The starting design is a helical minibinder of 75 residues, and its target is an archaeal protein containing a tyrosine-specific protein phosphatase domain. Every structure and binding outcome here is a computed prediction, and none comes from an experiment.

Target sequence: MKMLKPERFSDVDEALCRSALPLTPEEIDFLHSHGVKSIVSMESMPREAFERAKHLGIKVFSFPHVTSDSLPTEKEAKHFFQIIQLTKKSKGKVLVHCNMGRQRTGLMVAVYLTAKGENPLRAYQLAGTAEVEVKAPLAKNSKTLRSMFKEISAAIKMKKTLKPPAKKNATPKRRRLK

Starting design: SEEEAYKALYEKYKDNDDDFIAQRAGIYYLEYLAKKDKKKAKELRKELIERHKDSSLFSIFEDILDQIEEKAKKQ

The predicted pose of the binder on its target:
Amino acid sequence: MKMLKPERFSDVDEALCRSALPLTPEEIDFLHSHGVKSIVSMESMPREAFERAKHLGIKVFSFPHVTSDSLPTEKEAKHFFQIIQLTKKSKGKVLVHCNMGRQRTGLMVAVYLTAKGENPLRAYQLAGTAEVEVKAPLAKNSKTLRSMFKEISAAIKMKKTLKPPAKKNATPKRRRLK
Amino acid sequence: SEEEAYKALYEKYKDNDDDFIAQRAGIYYLEYLAKKDKKKAKELRKELIERHKDSSLFSIFEDILDQIEEKAKKQ
């Protein structure tokens, strides 16, 4: 097994890991062997890395509009949580990355940890590299992020009942993150 | 009947603005049909692919549909 991993690679938890931009097929092979089945890219990978991921069946999702100094939109956050929870259901991990694996990546990690129930200040600290401008918005939006995450989880778990998911599939109200 | 309940849920949500919700309703109906009526399951799978082929979640959704089909073949 090759151990050449992307720069600043680390696990966040059992469902999510983070890094700088994966550059080479060998780095993609590491991610695959590590259990990565989905990649959330805030910066496009080089062609040979992208083609290797595609060859291995790793799903790649582009988030080109995420910025480092503000929260993702509600749609972007929801999409990120859906990818994570669906990939976890398939017993895979998600890699989230930008160019350097620092600010935009740290933002998305902090958003994820907050949505899972972590105190927003602690989520910001654990993410390690998010910009200070996201601290107050993260705290302000924590209930909305947690509600999104719980609703997605509940929808995925519906197979355990034999009843149709009426209330959980009612049109959720849309909210803007500020 | 149980089939009618799943079909009614699917018909209610298949055009939902949130494609994740529509996809979940379709998945539950397909899981039921794959066990009970393979002809209807094949027809529904074709419809689900056509409805969701442009969804940002399609690649994961299609894998789920494939897994349902694979599981039904073992039974």
């Amino acid at each position: 097994m090759k151990m050449l991993k992307p720069e600043r690679f680390s696990d966040v938890d059992e469902a999510l890991c983070r890094s700088a931009l994966p550059l080479t097929p060998e780095e993609i092979d590491f991610l695959h062997s590590h259990g990565v089945k989905s990649i959330v890219s805030m910066e496009s990978m080089p062609r040979e890395a992208f083609e290797r991921a595609k060859h291995l069946g790793i799903k790649v999702f582009s988030f080109p509009h995420v910025t480092s100094d503000s929260l993702p939109t509600e749609k972007e956050a929801k999409h990120f949580f859906q990818i994570i929870q669906l990939t976890k259901k398939s017993k895979g991990k998600v890699l989230v990355h930008c160019n350097m694996g620092r600010q935009r990546t740290g933002l998305m990690v902090a958003v994820y940890l907050t949505a899972k129930g972590e105190n927003p200040l602690r989520a910001y600290q654990l993410a390690g590299t998010a910009e200070v401008e996201v601290k107050a918005p993260l705290a302000k939006n924590s209930k909305t992020l947690r509600s999104m995450f719980k609703e997605i989880s509940a929808a995925i778990k519906m197979k355990k009942t034999l009843k149709p998911p009426a209330k959980k599939n009612a049109t959720p109200k849309r909210r803007r993150l500020k | 009947s149980e089939e009618e309940a799943y079909k009614a849920l699917y018909e209610k949500y298949k055009d939902n603005d949130d494609d994740f919700i529509a996809q979940r309703a379709g998945i539950y109906y397909l899981e039921y049909l794959a066990k009970k009526d393979k002809k209807k399951a094949k027809e529904l799978r074709k419809e689900l692919i056509e409805r969701h082929k442009d969804s940002s979640l399609f690649s994961i959704f299609e894998d789920i549909l494939d897994q349902i089909e694979e599981k039904a073949k073992k039974q």

The binder sits on a largely helical, lysine-rich face of the target. From its second helix, Phe20 nestles among the target's Gln82, Leu86, Ile152, Ala155 and Ile156, while Arg24 and Tyr28 hydrogen-bond to the target backbone. Its fourth helix lays Leu57 and Ile60 on the neighboring surface, and its Asp18 and Asp63 pair with target lysines.

What does L57H do, given that the binder's Leu57 rests against the target's His79 and Gln82? Computed binding goes down sharply, and the variant has no reliable bound position. The more polar histidine is probably a poor substitute for leucine's hydrophobic packing.

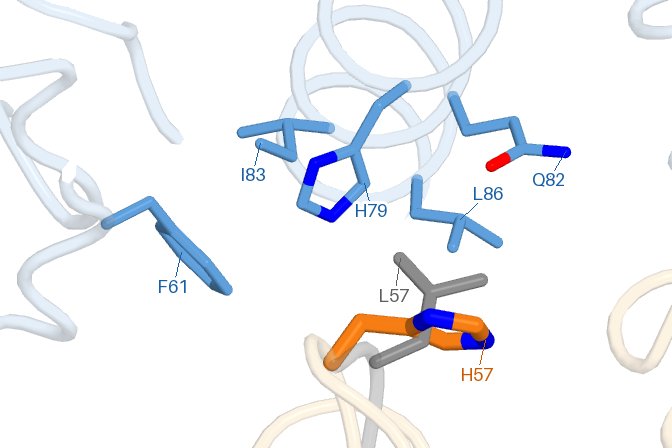
L57H is overlaid on the earlier pose near target His79, Gln82 and Leu86, with the old side chain gray, the new one orange and target residues blue. Here and below, any dashes link polar atoms that lie close in one sampled model; some don't hold up in repeat predictions, and the text doesn't count them.

How about A5L+S59K, where the binder's Ala5 has no lasting contact and its Ser59 touches the target's Lys59? The pair ranks far lower, and its placement is uncertain. Repulsion between facing lysines is plausible, but the two mutations cannot be judged separately.

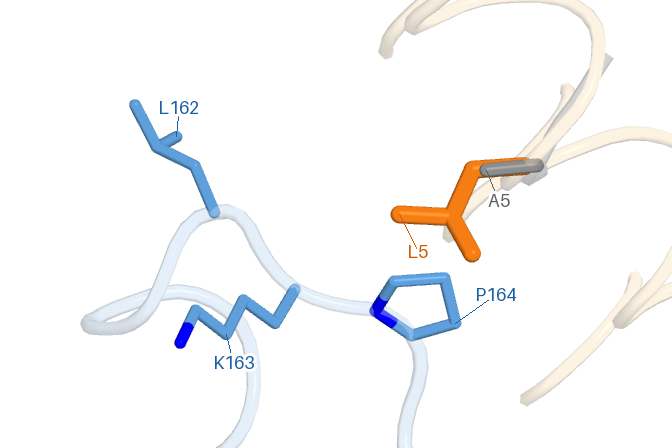
A5L is overlaid on the earlier pose beside target Leu162, Lys163 and Pro164.

The binder's Glu31, in the second helix, only grazes the target's Lys159, so what follows from E31Y? It is predicted to be very damaging, leaving no dependable pose. An acid may matter near this positive surface even without close contact, or the ring may not fit.

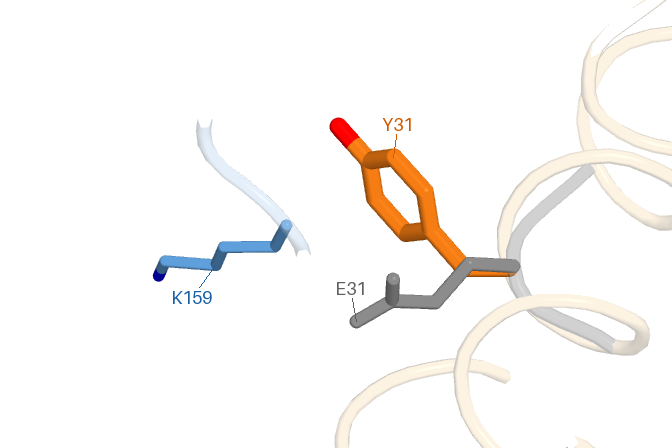
E31Y is overlaid on the earlier pose next to target Lys159.

What happens with I60Y, at a binder isoleucine that lies against the target's Phe61 and Leu86? The mutation is predicted to destabilize the complex severely, and no convincing arrangement emerges. Tyrosine may be too large or too polar for this hydrophobic patch.

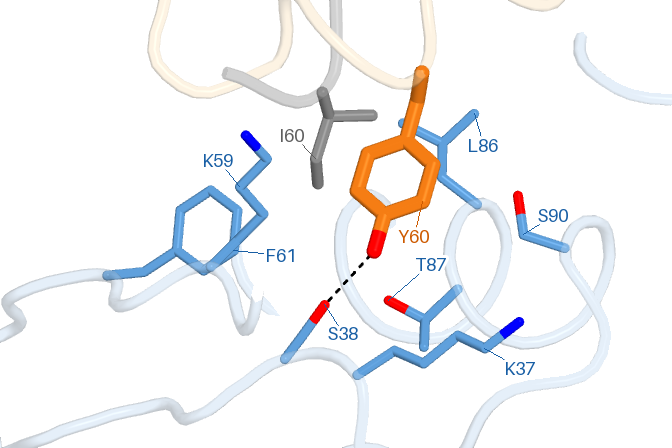
I60Y is shown with target residues including Phe61, Leu86 and Thr87.

The binder's Tyr28 leans on the target's Met158 and Lys159 and hydrogen-bonds to the backbone of Ala155 and Met158. What comes of removing its hydroxyl with Y28F? Computed binding goes up, and this variant replaces the start as the working design. Phe28 gives up the hydrogen bonds but keeps the packing. Elsewhere, binder Asp18 gains a hydrogen bond to target Gln82, and binder Glu31 a salt bridge to target Lys89. These gains may outweigh the apparent costs: binder Arg24 now lies near the like-charged Lys89, and binder Leu57 leaves target His79.

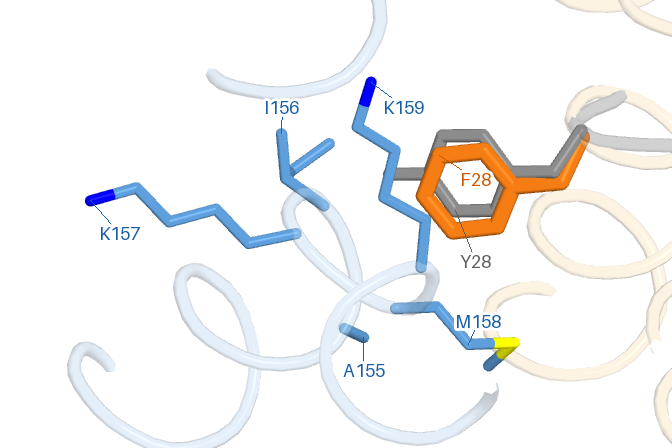
Y28F is shown near target Ala155, Met158 and Lys159, with the old binder overlaid on the new pose.

What of S56K, in a binder loop where Ser56 hydrogen-bonds to the target's His79? It ranks far below the working design and cannot be placed with confidence. Losing that bond or adding positive charge might matter in this particular sequence, but there are no contacts to settle the cause.

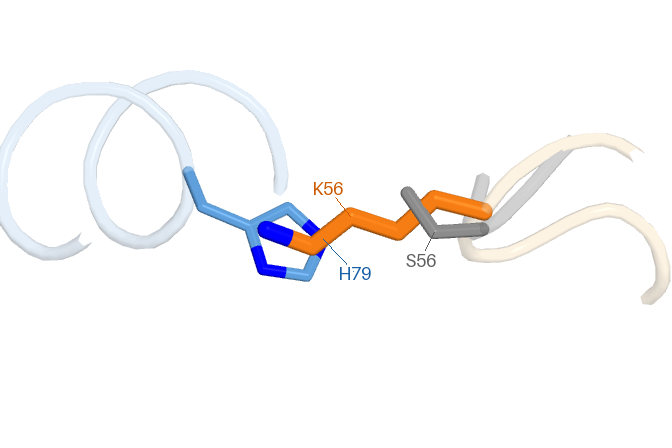
S56K is overlaid on the earlier pose beside target His79.

How does Q23M+D63E fare, when the binder's Gln23 just brushes the target's Leu86 and its Asp63 forms a salt bridge with the target's Lys59? The pair is predicted to improve binding, and both mutations join the working design. Met23 makes no lasting contact, whereas Glu63 lies along the target's Lys37 and Lys59 and forms salt bridges with both. Glutamate's longer reach is an appealing explanation, although neither mutation is tested alone.

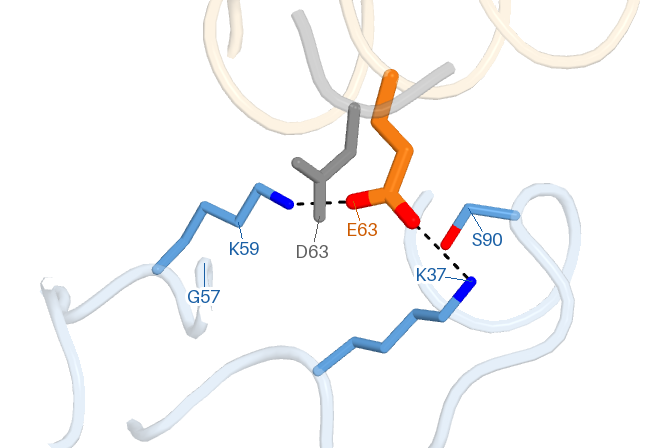
D63E is shown with target Lys37, Gly57, Lys59 and Ser90.

Where does S56R+E63T lead, replacing both that bridging glutamate and the serine bonded to the target's His79? Computed binding goes down. Arg56 hydrogen-bonds to His79 and rests against it, but Thr63 scarcely reaches the target's Lys59 and Ser90, and binder Asp18 loses its bond to target Gln82. The missing salt bridges are the likelier cause, though the added positive charge may contribute.

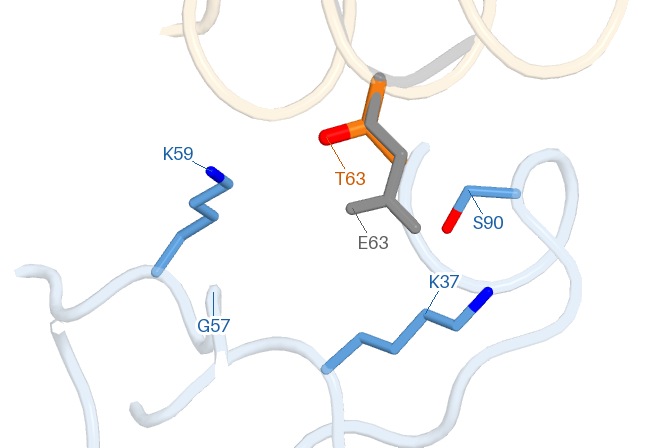
E63T is shown near target Lys37, Lys59 and Ser90.

The binder's loop residue Asp15 has no regular partner, and Phe61 in its fourth helix skims the target's Leu86. What should we expect of D15E+F61W? The variant ranks lower. Glu15 stays clear of the target, Trp61 presses on Leu86, and binder Tyr13 reaches target Leu162. However, the binder's Glu63 and Ile64 stop packing against the target's Lys59 and Leu86, respectively, and its Asp18 loses the bond to target Gln82. The larger ring may make its contact at its neighbors' expense.

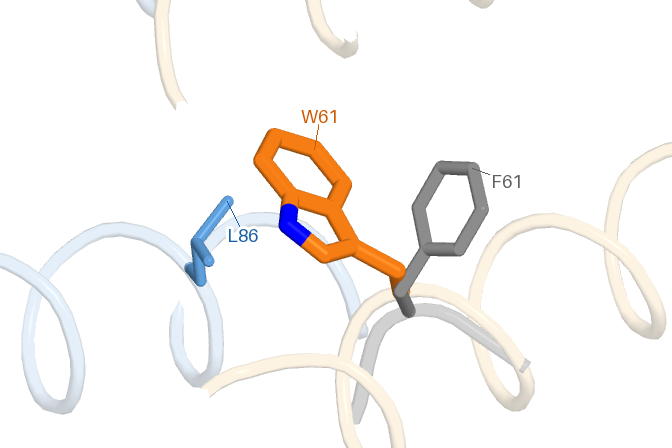
F61W is shown beside target Leu86.

And L9H, where Leu9 in the binder's first helix touches the target's Met158? It is predicted to impair binding. The binder shifts, and His9 meets the target's Leu162 and Pro164 instead. Binder Arg24 moves away from target Lys89 but loses its bond to the target's Ile156 backbone, and binder Asp18 lets go of target Gln82. Leucine's hydrophobic contact probably helps hold the binder in place.

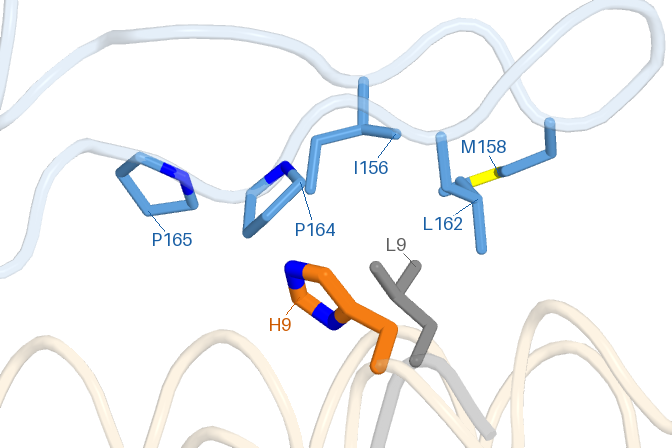
L9H is shown with target residues including Met158, Leu162 and Pro164.

What does S56K do now that the working design carries Q23M+D63E, with Ser56 still bonded to the target's His79? This time it is predicted to be tolerated, ranking about level, and it is not kept. Lys56 lies against His79 without the hydrogen bond, and binder Asp18 loses its bond to target Gln82. The contacts do not explain the difference from before, but the effect seems to depend on the surrounding sequence.

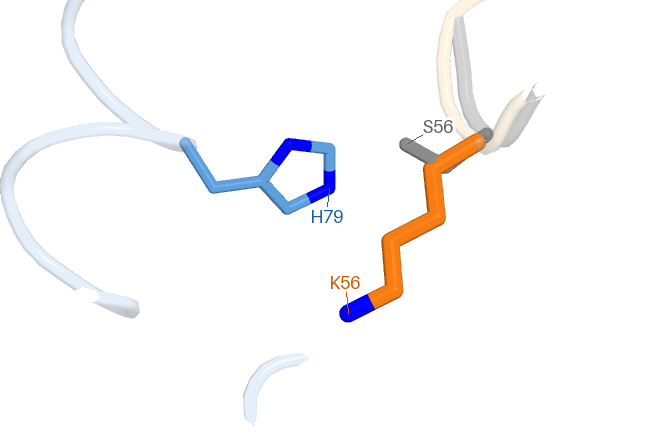
S56K is shown next to target His79.

The binder's Asp18 pairs with the target's Lys78 and hydrogen-bonds to Gln82, while its Glu31 pairs with the target's Lys89. How does D18Y+E31D turn out? Computed binding drops steeply. Tyr18 merely rests on Lys78, and the shorter Asp31 finds no steady partner. Binder Leu9 also trades target Met158 for Leu162, and binder Glu63 no longer packs against target Lys59. Losing salt bridges at both mutated sites probably hurts, though their shares are unknown.

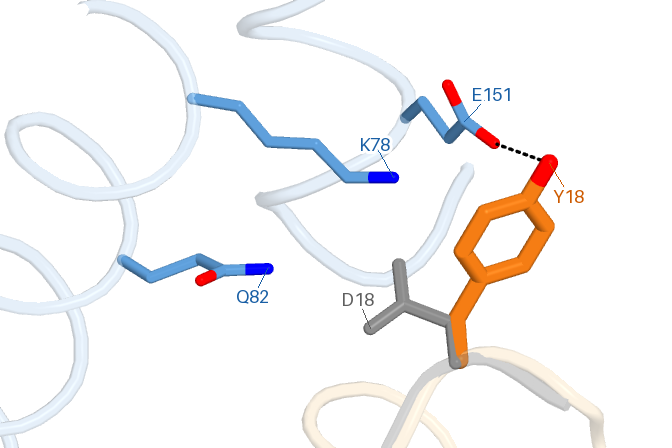
D18Y is shown with target Lys78, Gln82 and Glu151.

What about D18T+F20A, which changes the same aspartate along with the binder ring lodged among the target's Gln82, Leu86, Ile152, Ala155 and Ile156? Computed binding is essentially unchanged, and the working design stays as it is. Thr18 hydrogen-bonds to target Lys78, Ala20 touches Gln82 and Leu86, and the backbones of binder Asp19 and Ala20 bond to Gln82. Binder Ile21 also reaches target Glu151 and Ile152. These contacts may offset the loss of the ring and of the hydrogen bonds from binder Arg24 and Ser56.

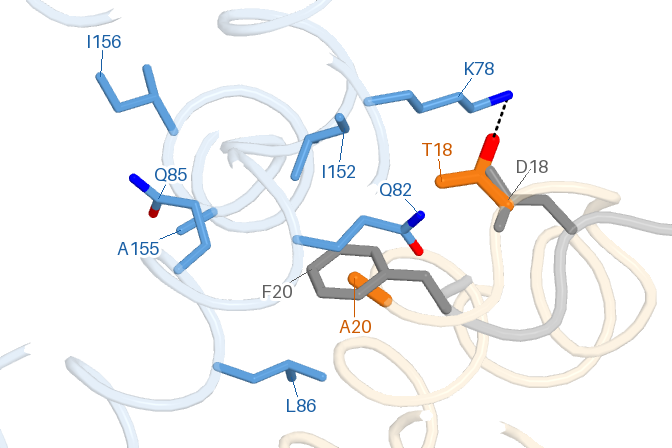
D18T+F20A is shown with target residues including Lys78, Gln82, Leu86 and Ile152.

The binder's Phe28 lies on the target's Met158 and Lys159, and its Leu57 on the target's Gln82, Ile83 and Leu86. What is the effect of F28T+L57Q? It is predicted to destabilize the complex greatly, with no trustworthy pose. Polar replacements probably undermine both hydrophobic patches, which agrees with L57H, although Thr28's own part cannot be isolated.

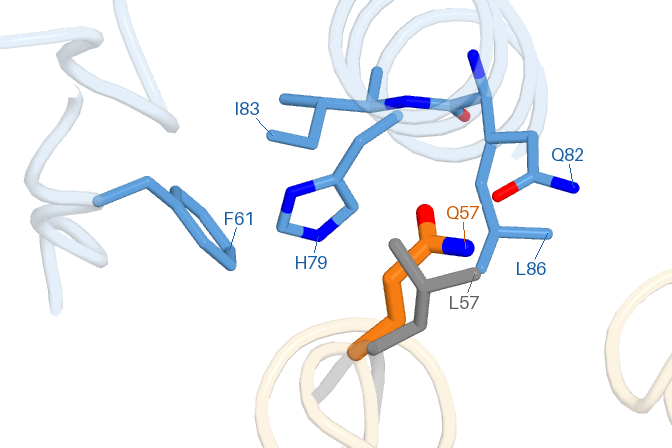
L57Q is overlaid on the earlier pose near target Gln82, Ile83 and Leu86.

The binder's Arg24 touches the target's Ala155 and Ile156, hydrogen-bonds to their backbone, and sits near the target's Lys89. Which way does R24M go? It is predicted to be advantageous and enters the working design. Met24 keeps the packing without the hydrogen bonds, while the binder's Leu9 and Phe28 add contacts with the target's Leu162 and Ile156, respectively. A long neutral side chain likely fills the same space while removing the repulsion from Lys89.

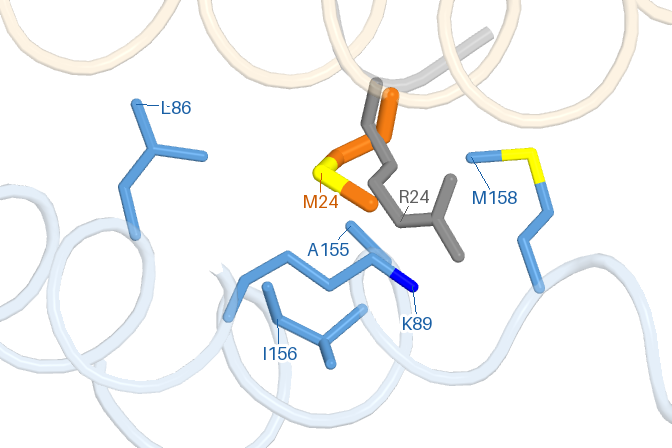
R24M is shown with target residues including Lys89, Ala155 and Ile156.

What does I64L bring, where Ile64 in the binder's fourth helix meets the target's Leu86, Lys89 and Ser90? The variant ranks about the same and is not carried forward. Leu64 touches the same residues, suggesting that either branching pattern fits.

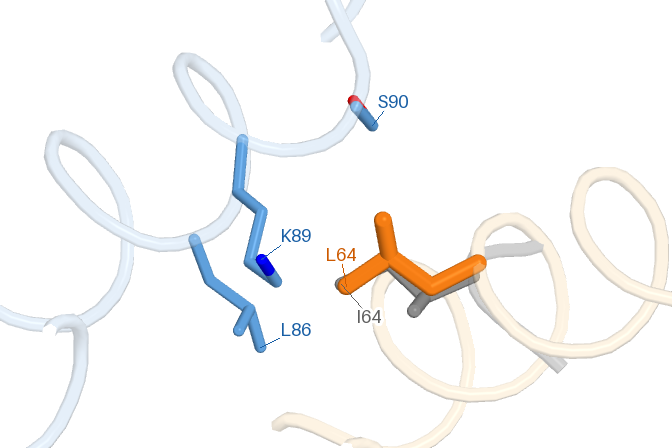
I64L is shown with target Leu86, Lys89 and Ser90.

The best design overall carries Q23M+R24M+Y28F+D63E. It ranks far higher than the start, and its interface is predicted with confidence.

Final design: SEEEAYKALYEKYKDNDDDFIAMMAGIFYLEYLAKKDKKKAKELRKELIERHKDSSLFSIFEEILDQIEEKAKKQ

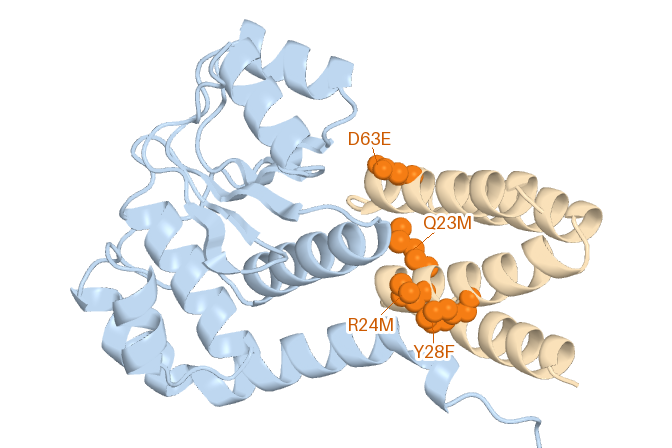
The final complex is shown with the target pale blue, the binder pale orange and the side chains that differ from the start as orange spheres.

So what does this target want from a binder? The predictions favor a hydrophobic center, with the binder's Leu57, Ile60 and either isoleucine or leucine at 64 gathered around the target's Leu86. Beside them, the binder's Leu9, Met24 and Phe28 cover the target's stretch from Ala155 to Leu162, where nonpolar packing is preferred even at the cost of backbone hydrogen bonds. Binder Phe20 spans both regions, though alanine is tolerated there together with Thr18.

Around the rim, the predictions favor partners for the target's lysines: glutamate at binder position 63 for Lys37 and Lys59, glutamate at 31 for Lys89 and Lys159, and an acid or small hydrogen-bonding residue at 18 for Lys78. They argue against polar replacements at binder positions 9 and 57, tyrosine at 31 or 60, and probably shorter side chains in place of those glutamates. Positive charge facing a target lysine also appears best avoided, while the predicted cost of lysine at binder position 56 depends on the rest of the design.